# Designing a minibinder for the chemotaxis protein CheW

Target, CheW from Hyphomicrobiales: MSSMSAAVQMVSDVPTAGEESYFTVFAGGEAFGLSVLQAQTIFRITSVTPIPLGPADIVGLVNLRGKIVTAVSLRRRLGIPMDDVQNALAIGIEHKGENFALIVDEVGDVLTLDASMKVQIPAHFDPARSRLMTGLYKVGNLLIPALNIGALFDFTN

Starting binder: HNLSYEEKKKILKSDPEYKKLRKELKEYIGAERLFKYIIKHITAKAKDPEEVKERLEELIERLKNQ

Modelled complex:
Amino acid sequence: MSSMSAAVQMVSDVPTAGEESYFTVFAGGEAFGLSVLQAQTIFRITSVTPIPLGPADIVGLVNLRGKIVTAVSLRRRLGIPMDDVQNALAIGIEHKGENFALIVDEVGDVLTLDASMKVQIPAHFDPARSRLMTGLYKVGNLLIPALNIGALFDFTN
Amino acid sequence: HNLSYEEKKKILKSDPEYKKLRKELKEYIGAERLFKYIIKHITAKAKDPEEVKERLEELIERLKNQ
């Protein structure tokens, strides 16, 4: 069983306004929030089909429950050196009616975030990374960027 | 030298082998936007129509093994 299912608390049966649940995902030792509403599954990639002459933003194609979907690496999107994608951990994500796979280093705990935790993105923050975020949240002593799924998967061409 | 995107596209438009490869690839990649994006990208990057067909065939072969 994935940690996602076990971590969802009973209060999720009656949604509280302004609160949202996020998976913690990791890339290069950095933690990010990924909305549980968009995540469909967690799986290991058994093979990645590289696209010959393919776009740099796409790692390749993977099989997700019998369908071929686009695999995107969180490390690559963040400009972090990629590890080998063999047996990589990935999250199946639905965006605008299409399914994608997001390759991450690790999936951590589920966090409940609300507007009171949201802080201003510092002015010195890398603009390329800021574009990949919907917000920045203070959780205890940690700052957790929430990932912008649209920015991660919307390829303009 | 490399042919332009438009020159490659024109030659491939009437190529029976290319049409066959496109049809086969479409069976694996059902999502229309992804399919068109892949075709456009390979066509743009390939040096000539023969390389386009080689890369499509290579991709199809890889997908058969997935």

All structures and outcomes here come from computation, so they are plausible predictions that no experiment has checked.

## Variant 1: R62I and Q66T

The template, meaning the best design so far, is at first the starting binder. Its R62, in helix 4, lies against target T49 and hydrogen-bonds to the backbone of target P50. Its terminal Q66 hydrogen-bonds to target T49 and the L61 backbone, and touches target V62 and N63. Would R62I with Q66T be expected to raise or lower binding?

Lower it, most likely. The model cannot place this variant reliably on CheW. Short, branched side chains may lack the reach this polar patch requires, though either mutation could be responsible.

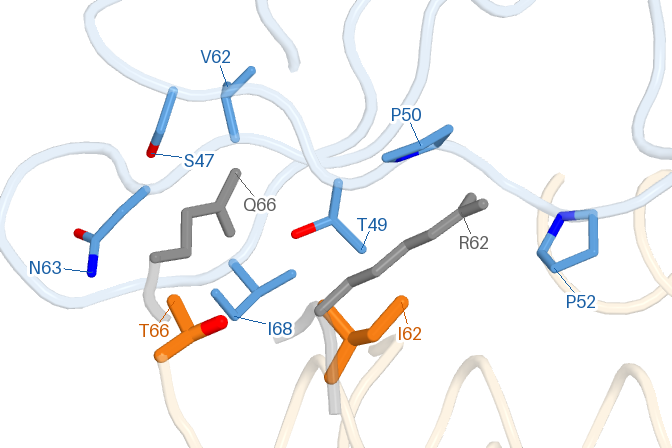
R62I and Q66T near target T49, P50, V62 and N63, with old side chains gray, new ones orange and target residues blue. Throughout, dashed lines are the polar contacts of just the one model drawn; only those that persist from model to model count as bonds in the text.

## Variant 2: L63Y

Binder L63, also in helix 4, rests on target T49 and I68. Determine whether predicted binding rises after L63Y.

No, it falls. No dependable bound arrangement emerges. A rigid ring with a polar hydroxyl may fit poorly in a space that suits leucine.

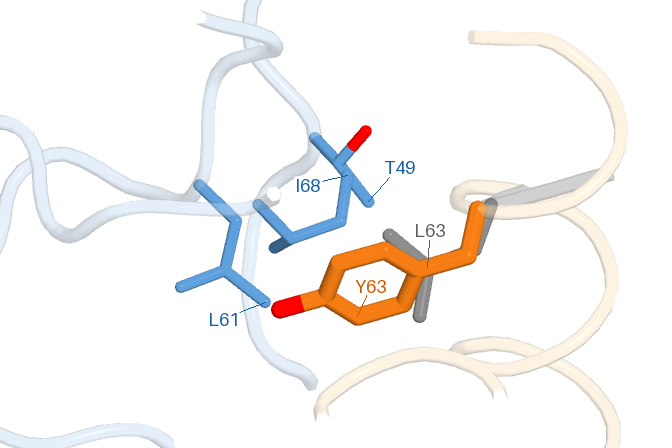
L63Y, laid onto the template's pose, beside target T49, L61 and I68.

## Variant 3: Y28F

Binder Y28, in helix 2, only grazes target I68. After Y28F, is the binder predicted to bind more or less avidly?

More avidly, it seems. F28 makes the same glancing contact, so the interface offers no clear explanation. Removing the hydroxyl might help the binder's own packing. This variant becomes the template.

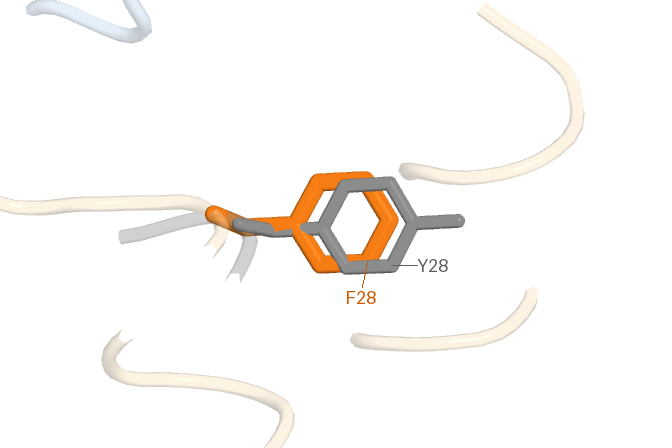
Y28F, with no target residue near enough to be drawn.

## Variant 4: K45R and L59A

Binder K45, in helix 3, leans on target L53, while L59, in helix 4, covers target I51 and P52. For predicted binding, is K45R with L59A an upgrade or a downgrade?

A large downgrade, with no trustworthy model of the complex. Arginine preserves the charge and much of the shape of lysine, whereas alanine removes most of a hydrophobic contact. L59A is therefore the likelier culprit, although the pair cannot prove it.

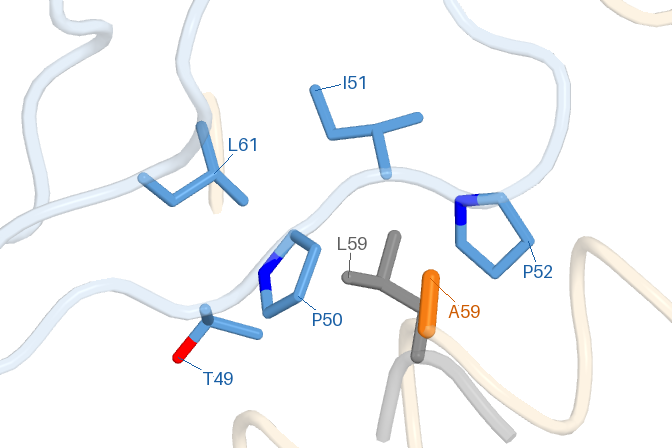
L59A beside target I51, P52 and L61.

## Variant 5: R33D

Binder R33, in helix 3, lies against target E98 and forms a salt bridge with it. Would the R33D variant be expected to outcompete the template for CheW?

No, plausibly it would lose by a wide margin. Its position on the target becomes uncertain. Aspartate puts a negative charge near that of target E98, probably turning attraction into repulsion.

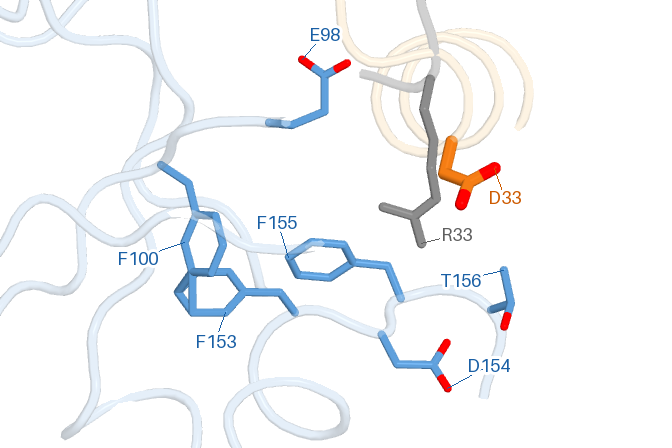
R33D with target E98, F100, D154 and F155.

## Variant 6: R33V

The same arginine, paired with target E98, now gives way to a small, uncharged side chain. Would R33V make the binder better in the model?

Probably not; it looks worse, though less so than R33D. V33 still touches target E98 and hydrogen-bonds to it through the backbone, but the salt bridge is gone. A neutral residue presumably avoids repulsion while giving up the benefit of positive charge.

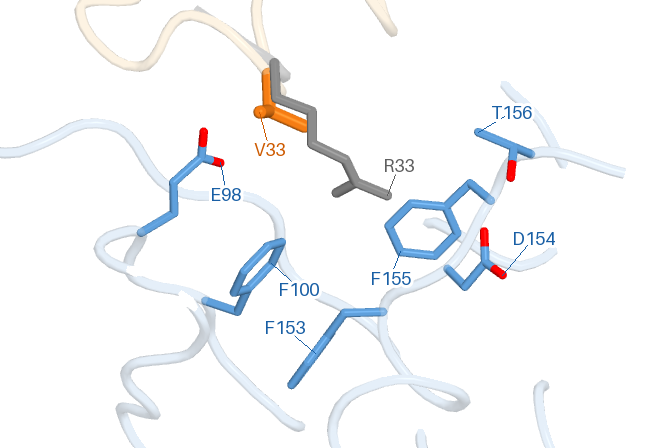
R33V with target E98, F100, D154 and F155.

## Variant 7: E51A and E58L

Two glutamates in binder helix 4 meet a target loop: E51 touches target L53, and E58 touches target P52. Relative to the template, would E51A with E58L be expected to raise or lower binding?

Lower it sharply, most likely. The model finds no convincing way to dock the variant. Hydrophobic neighbors evidently do not guarantee that hydrophobic replacements will help. The glutamates may support the binder's own structure, but their separate roles are unresolved.

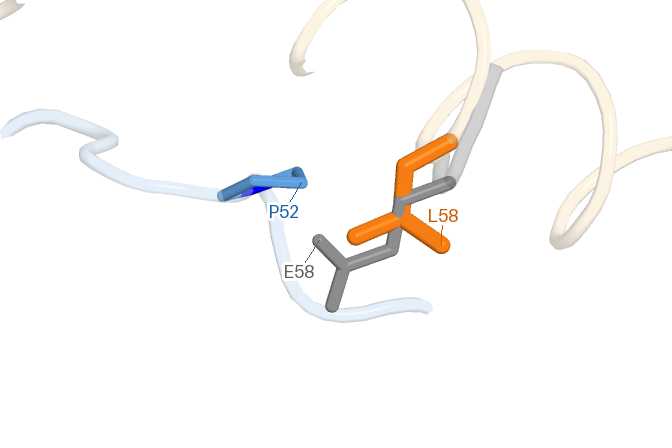
E58L next to target P52.

## Variant 8: R33E

The template's R33 forms its salt bridge with target E98, and glutamate offers more reach than aspartate. Determine whether predicted binding rises after R33E.

No, it falls steeply, and the bound position is again unclear. Both acids fare worse than valine, which points to negative charge, more than length, as the problem.

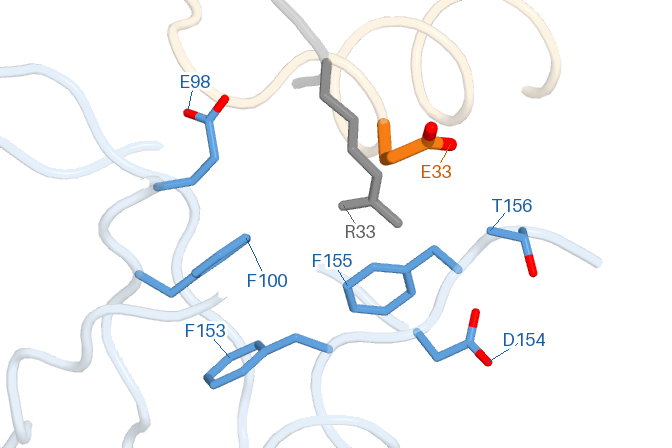
R33E with target E98, F100, D154 and F155.

## Variant 9: I42H

Binder I42, in helix 3, brushes target I51, P52 and L53. After I42H, is the binder predicted to bind more or less avidly?

Far less avidly, it seems. No reliable complex is predicted. Light contact need not mean a free position: a polar ring may disturb this hydrophobic patch, or the helix packing that presents it.

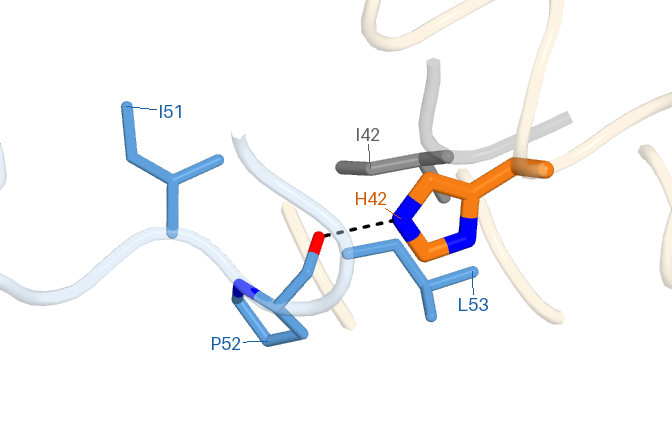
I42H facing target I51, P52 and L53.

## Variant 10: F28L and L34F

Binder F28 just reaches target I68, and L34, in helix 3, sits on target T70. For predicted binding, is F28L with L34F an upgrade or a downgrade?

Neither; a sideways move, and the template stays. L28 still skims target I68, while F34 keeps target T70 and adds target F100, F153 and F155. The extra aromatic contact may be worth little, or F28L may cancel its benefit.

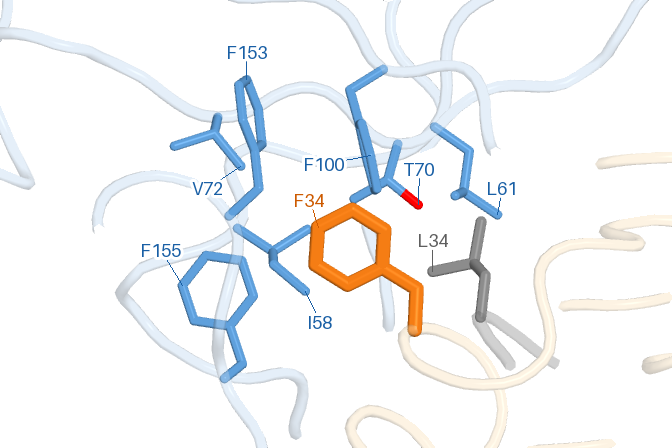
L34F among target T70, F100, F153 and F155.

## Variant 11: E58T

Binder E58 touches the ring of target P52, and this time it changes alone. Would the E58T variant be expected to outcompete the template?

No, plausibly it would lose badly. The model cannot settle on a binding mode. The proline contact hardly explains so large an effect. Threonine favors helices less than glutamate does, and it would forfeit any charge pairing with nearby binder R55 and R62.

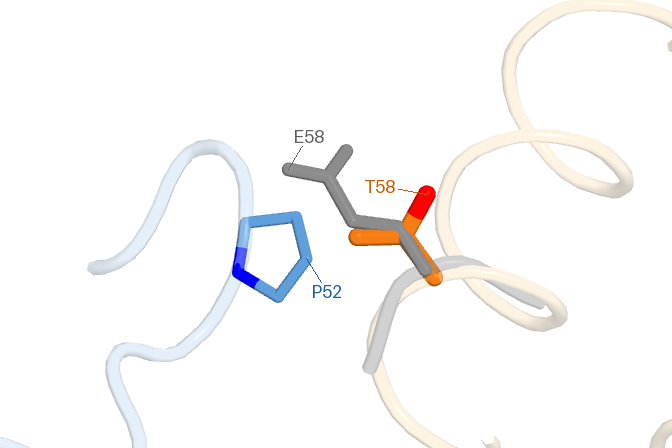
E58T next to target P52.

## Variant 12: H41Y and K45V

In binder helix 3, H41 lies over target G54 and P55, and K45 lies along target L53 one turn later. Would H41Y with K45V make the binder better in the model?

Probably not; it looks much worse, and its placement is doubtful. Tyrosine may crowd the target loop, or valine may be too short to reach it. Neither mutation is tested alone.

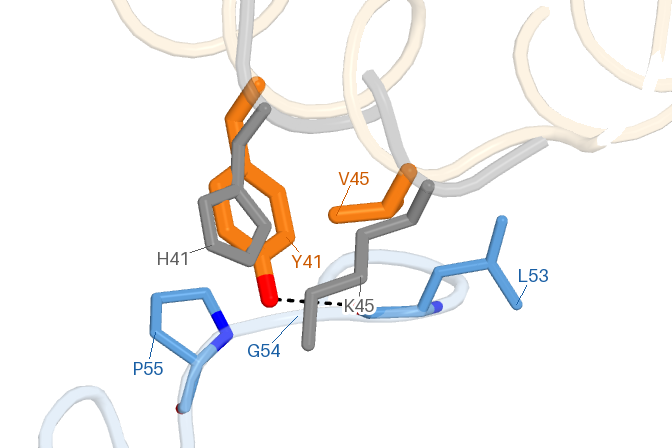
H41Y and K45V along target L53, G54 and P55.

## Variant 13: Q66R

In the current template, Q66 hydrogen-bonds to target T49 and to the backbone of target S47 and L61. Would Q66R be expected to raise or lower binding?

Lower it, most likely. R66 loses those bonds and settles on target I68, while binder L63 loses its own contact with that residue. Glutamine's amide can both donate and accept hydrogen bonds, which probably suits this site better than the longer arginine, a donor only.

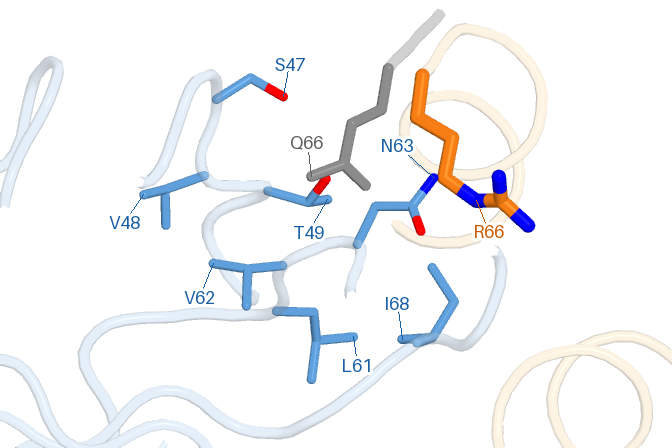
Q66R near target S47, T49, L61 and I68.

## Variant 14: L59Q

Binder L59 covers target I51 and P52, and glutamine is similar in size. Determine whether predicted binding rises after L59Q.

No, it falls a long way, leaving no credible docked structure. A polar amide would be costly to bury against these hydrocarbon side chains. Together with the variant containing L59A, this suggests that the position needs both bulk and hydrophobicity.

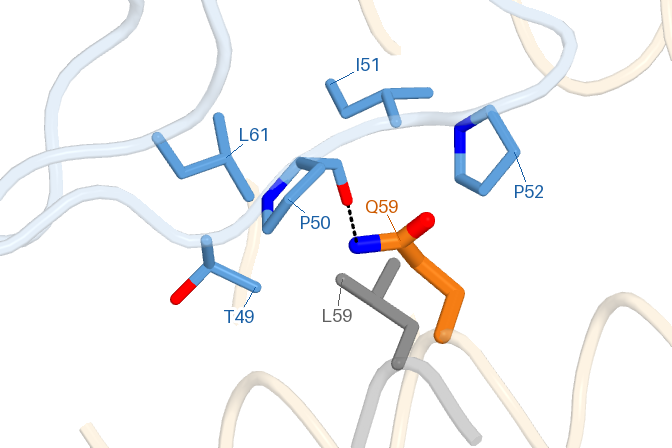
L59Q beside target I51, P52 and L61.

## Variant 15: R33K and I38M

Binder R33 pairs with target E98, while I38, further along helix 3, nestles against target I51 and L61. After R33K with I38M, is the binder predicted to bind more or less avidly?

Apparently neither; binding looks unchanged, so the template stays. K33 makes no lasting target contact, M38 keeps only target I51, and binder Y37 gains a hydrogen bond to target D57. That bond may offset the losses. Alternatively, a positive charge near target E98 may be enough without a fixed salt bridge.

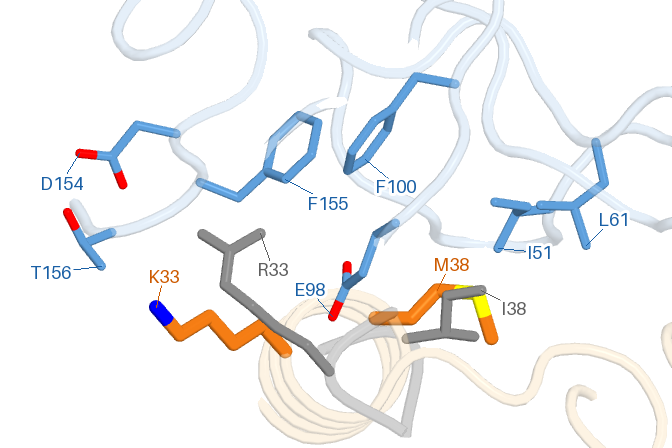
R33K and I38M with target I51, L61, E98 and F100.

## Variant 16: E58H

Binder E58, resting on target P52, now becomes histidine, whose ring could stack against proline. For predicted binding, is E58H an upgrade or a downgrade?

A large downgrade, and the model gives no firm placement. The variants with leucine, threonine and histidine here all lose the negative charge, and all do much worse. That hints at a role for the charge, which the target contact does not explain.

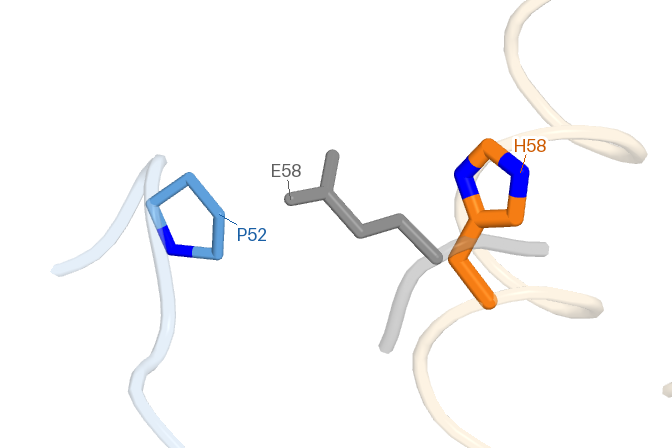
E58H next to target P52.

## Variant 17: A31S and L34A

Binder A31, in the loop before helix 3, touches target E98, and L34 sits on target T70. Would the variant with A31S and L34A be expected to outcompete the template?

Yes, plausibly it would, by a wide margin. S31 hydrogen-bonds to target E98 and also touches target F100. A34 keeps target T70 and adds target F155. Further along, binder Y37 meets and hydrogen-bonds to target D57, and binder K40 reaches target N157.

The hydroxyl gives the target's carboxylate a partner, and the smaller alanine may let helix 3 settle closer. The credit belongs to the pair, which is carried into the new template.

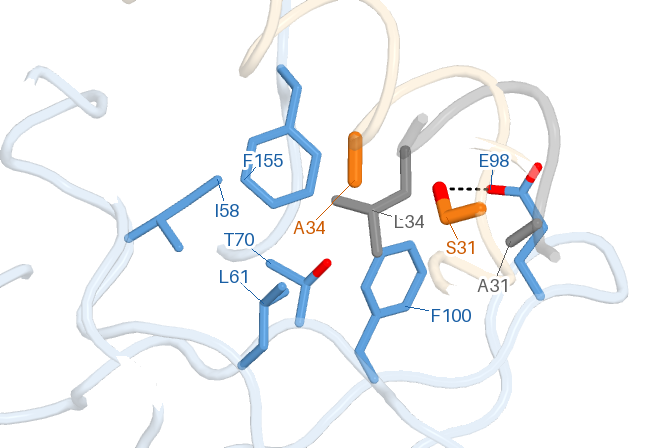
A31S and L34A with target T70, E98, F100 and F155.

## Variant 18: R62K

Binder R62 lies against target T49 and hydrogen-bonds to the backbone of target P50. Would R62K make the binder better in the model?

Probably not; it looks unchanged, and the template keeps arginine. K62 holds on to target T49 but loses the hydrogen bond. That bond appears dispensable, at least when a long, positive side chain remains.

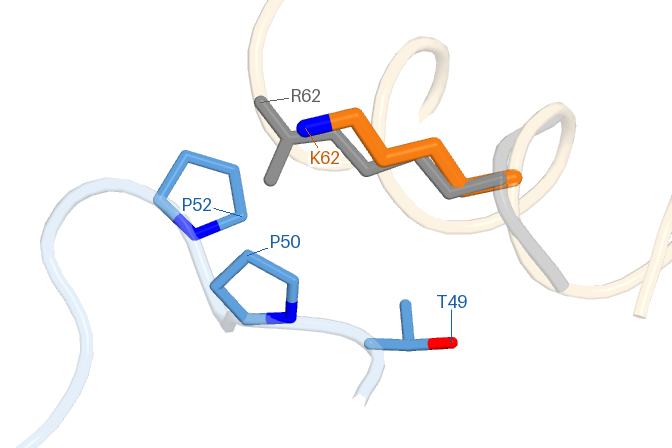
R62K beside target T49, P50 and P52.

## What CheW wants from a binder

The best design is variant 17, which carries Y28F, A31S and L34A and is predicted to bind far better than the starting binder, with a confidently modelled interface.

Final binder: HNLSYEEKKKILKSDPEYKKLRKELKEFIGSERAFKYIIKHITAKAKDPEEVKERLEELIERLKNQ

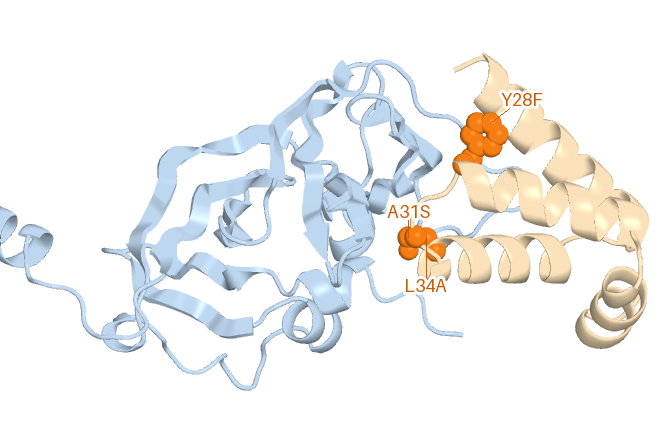
The final complex, with the target pale blue, the binder pale orange and the side chains that differ from the start as orange spheres.

The predictions favor hydrophobic cover for target I51, P52, L53, L61 and I68, supplied by binder I38, I42, L59 and L63. Polar replacements at 42 and 59 fare badly, and tyrosine at 63 also hurts. Binder H41 and K45 line the same target loop and are best retained, though the evidence comes from paired mutations. Phenylalanine is preferred to tyrosine at binder 28, for reasons the contacts leave open.

Near target E98, F100 and F155, the model favors a small hydrogen-bond donor at binder 31 together with alanine at 34, with binder Y37 reaching target D57. Position 33 does best with a positive residue and worst with an acid, even though R33 has no steady target contact in the final design.

Around target S47, T49 and P50, the predictions favor glutamine at binder 66 and accept arginine or lysine at 62. Next to target P52, they favor keeping binder E58, since every variant that replaces it is expected to bind far more weakly.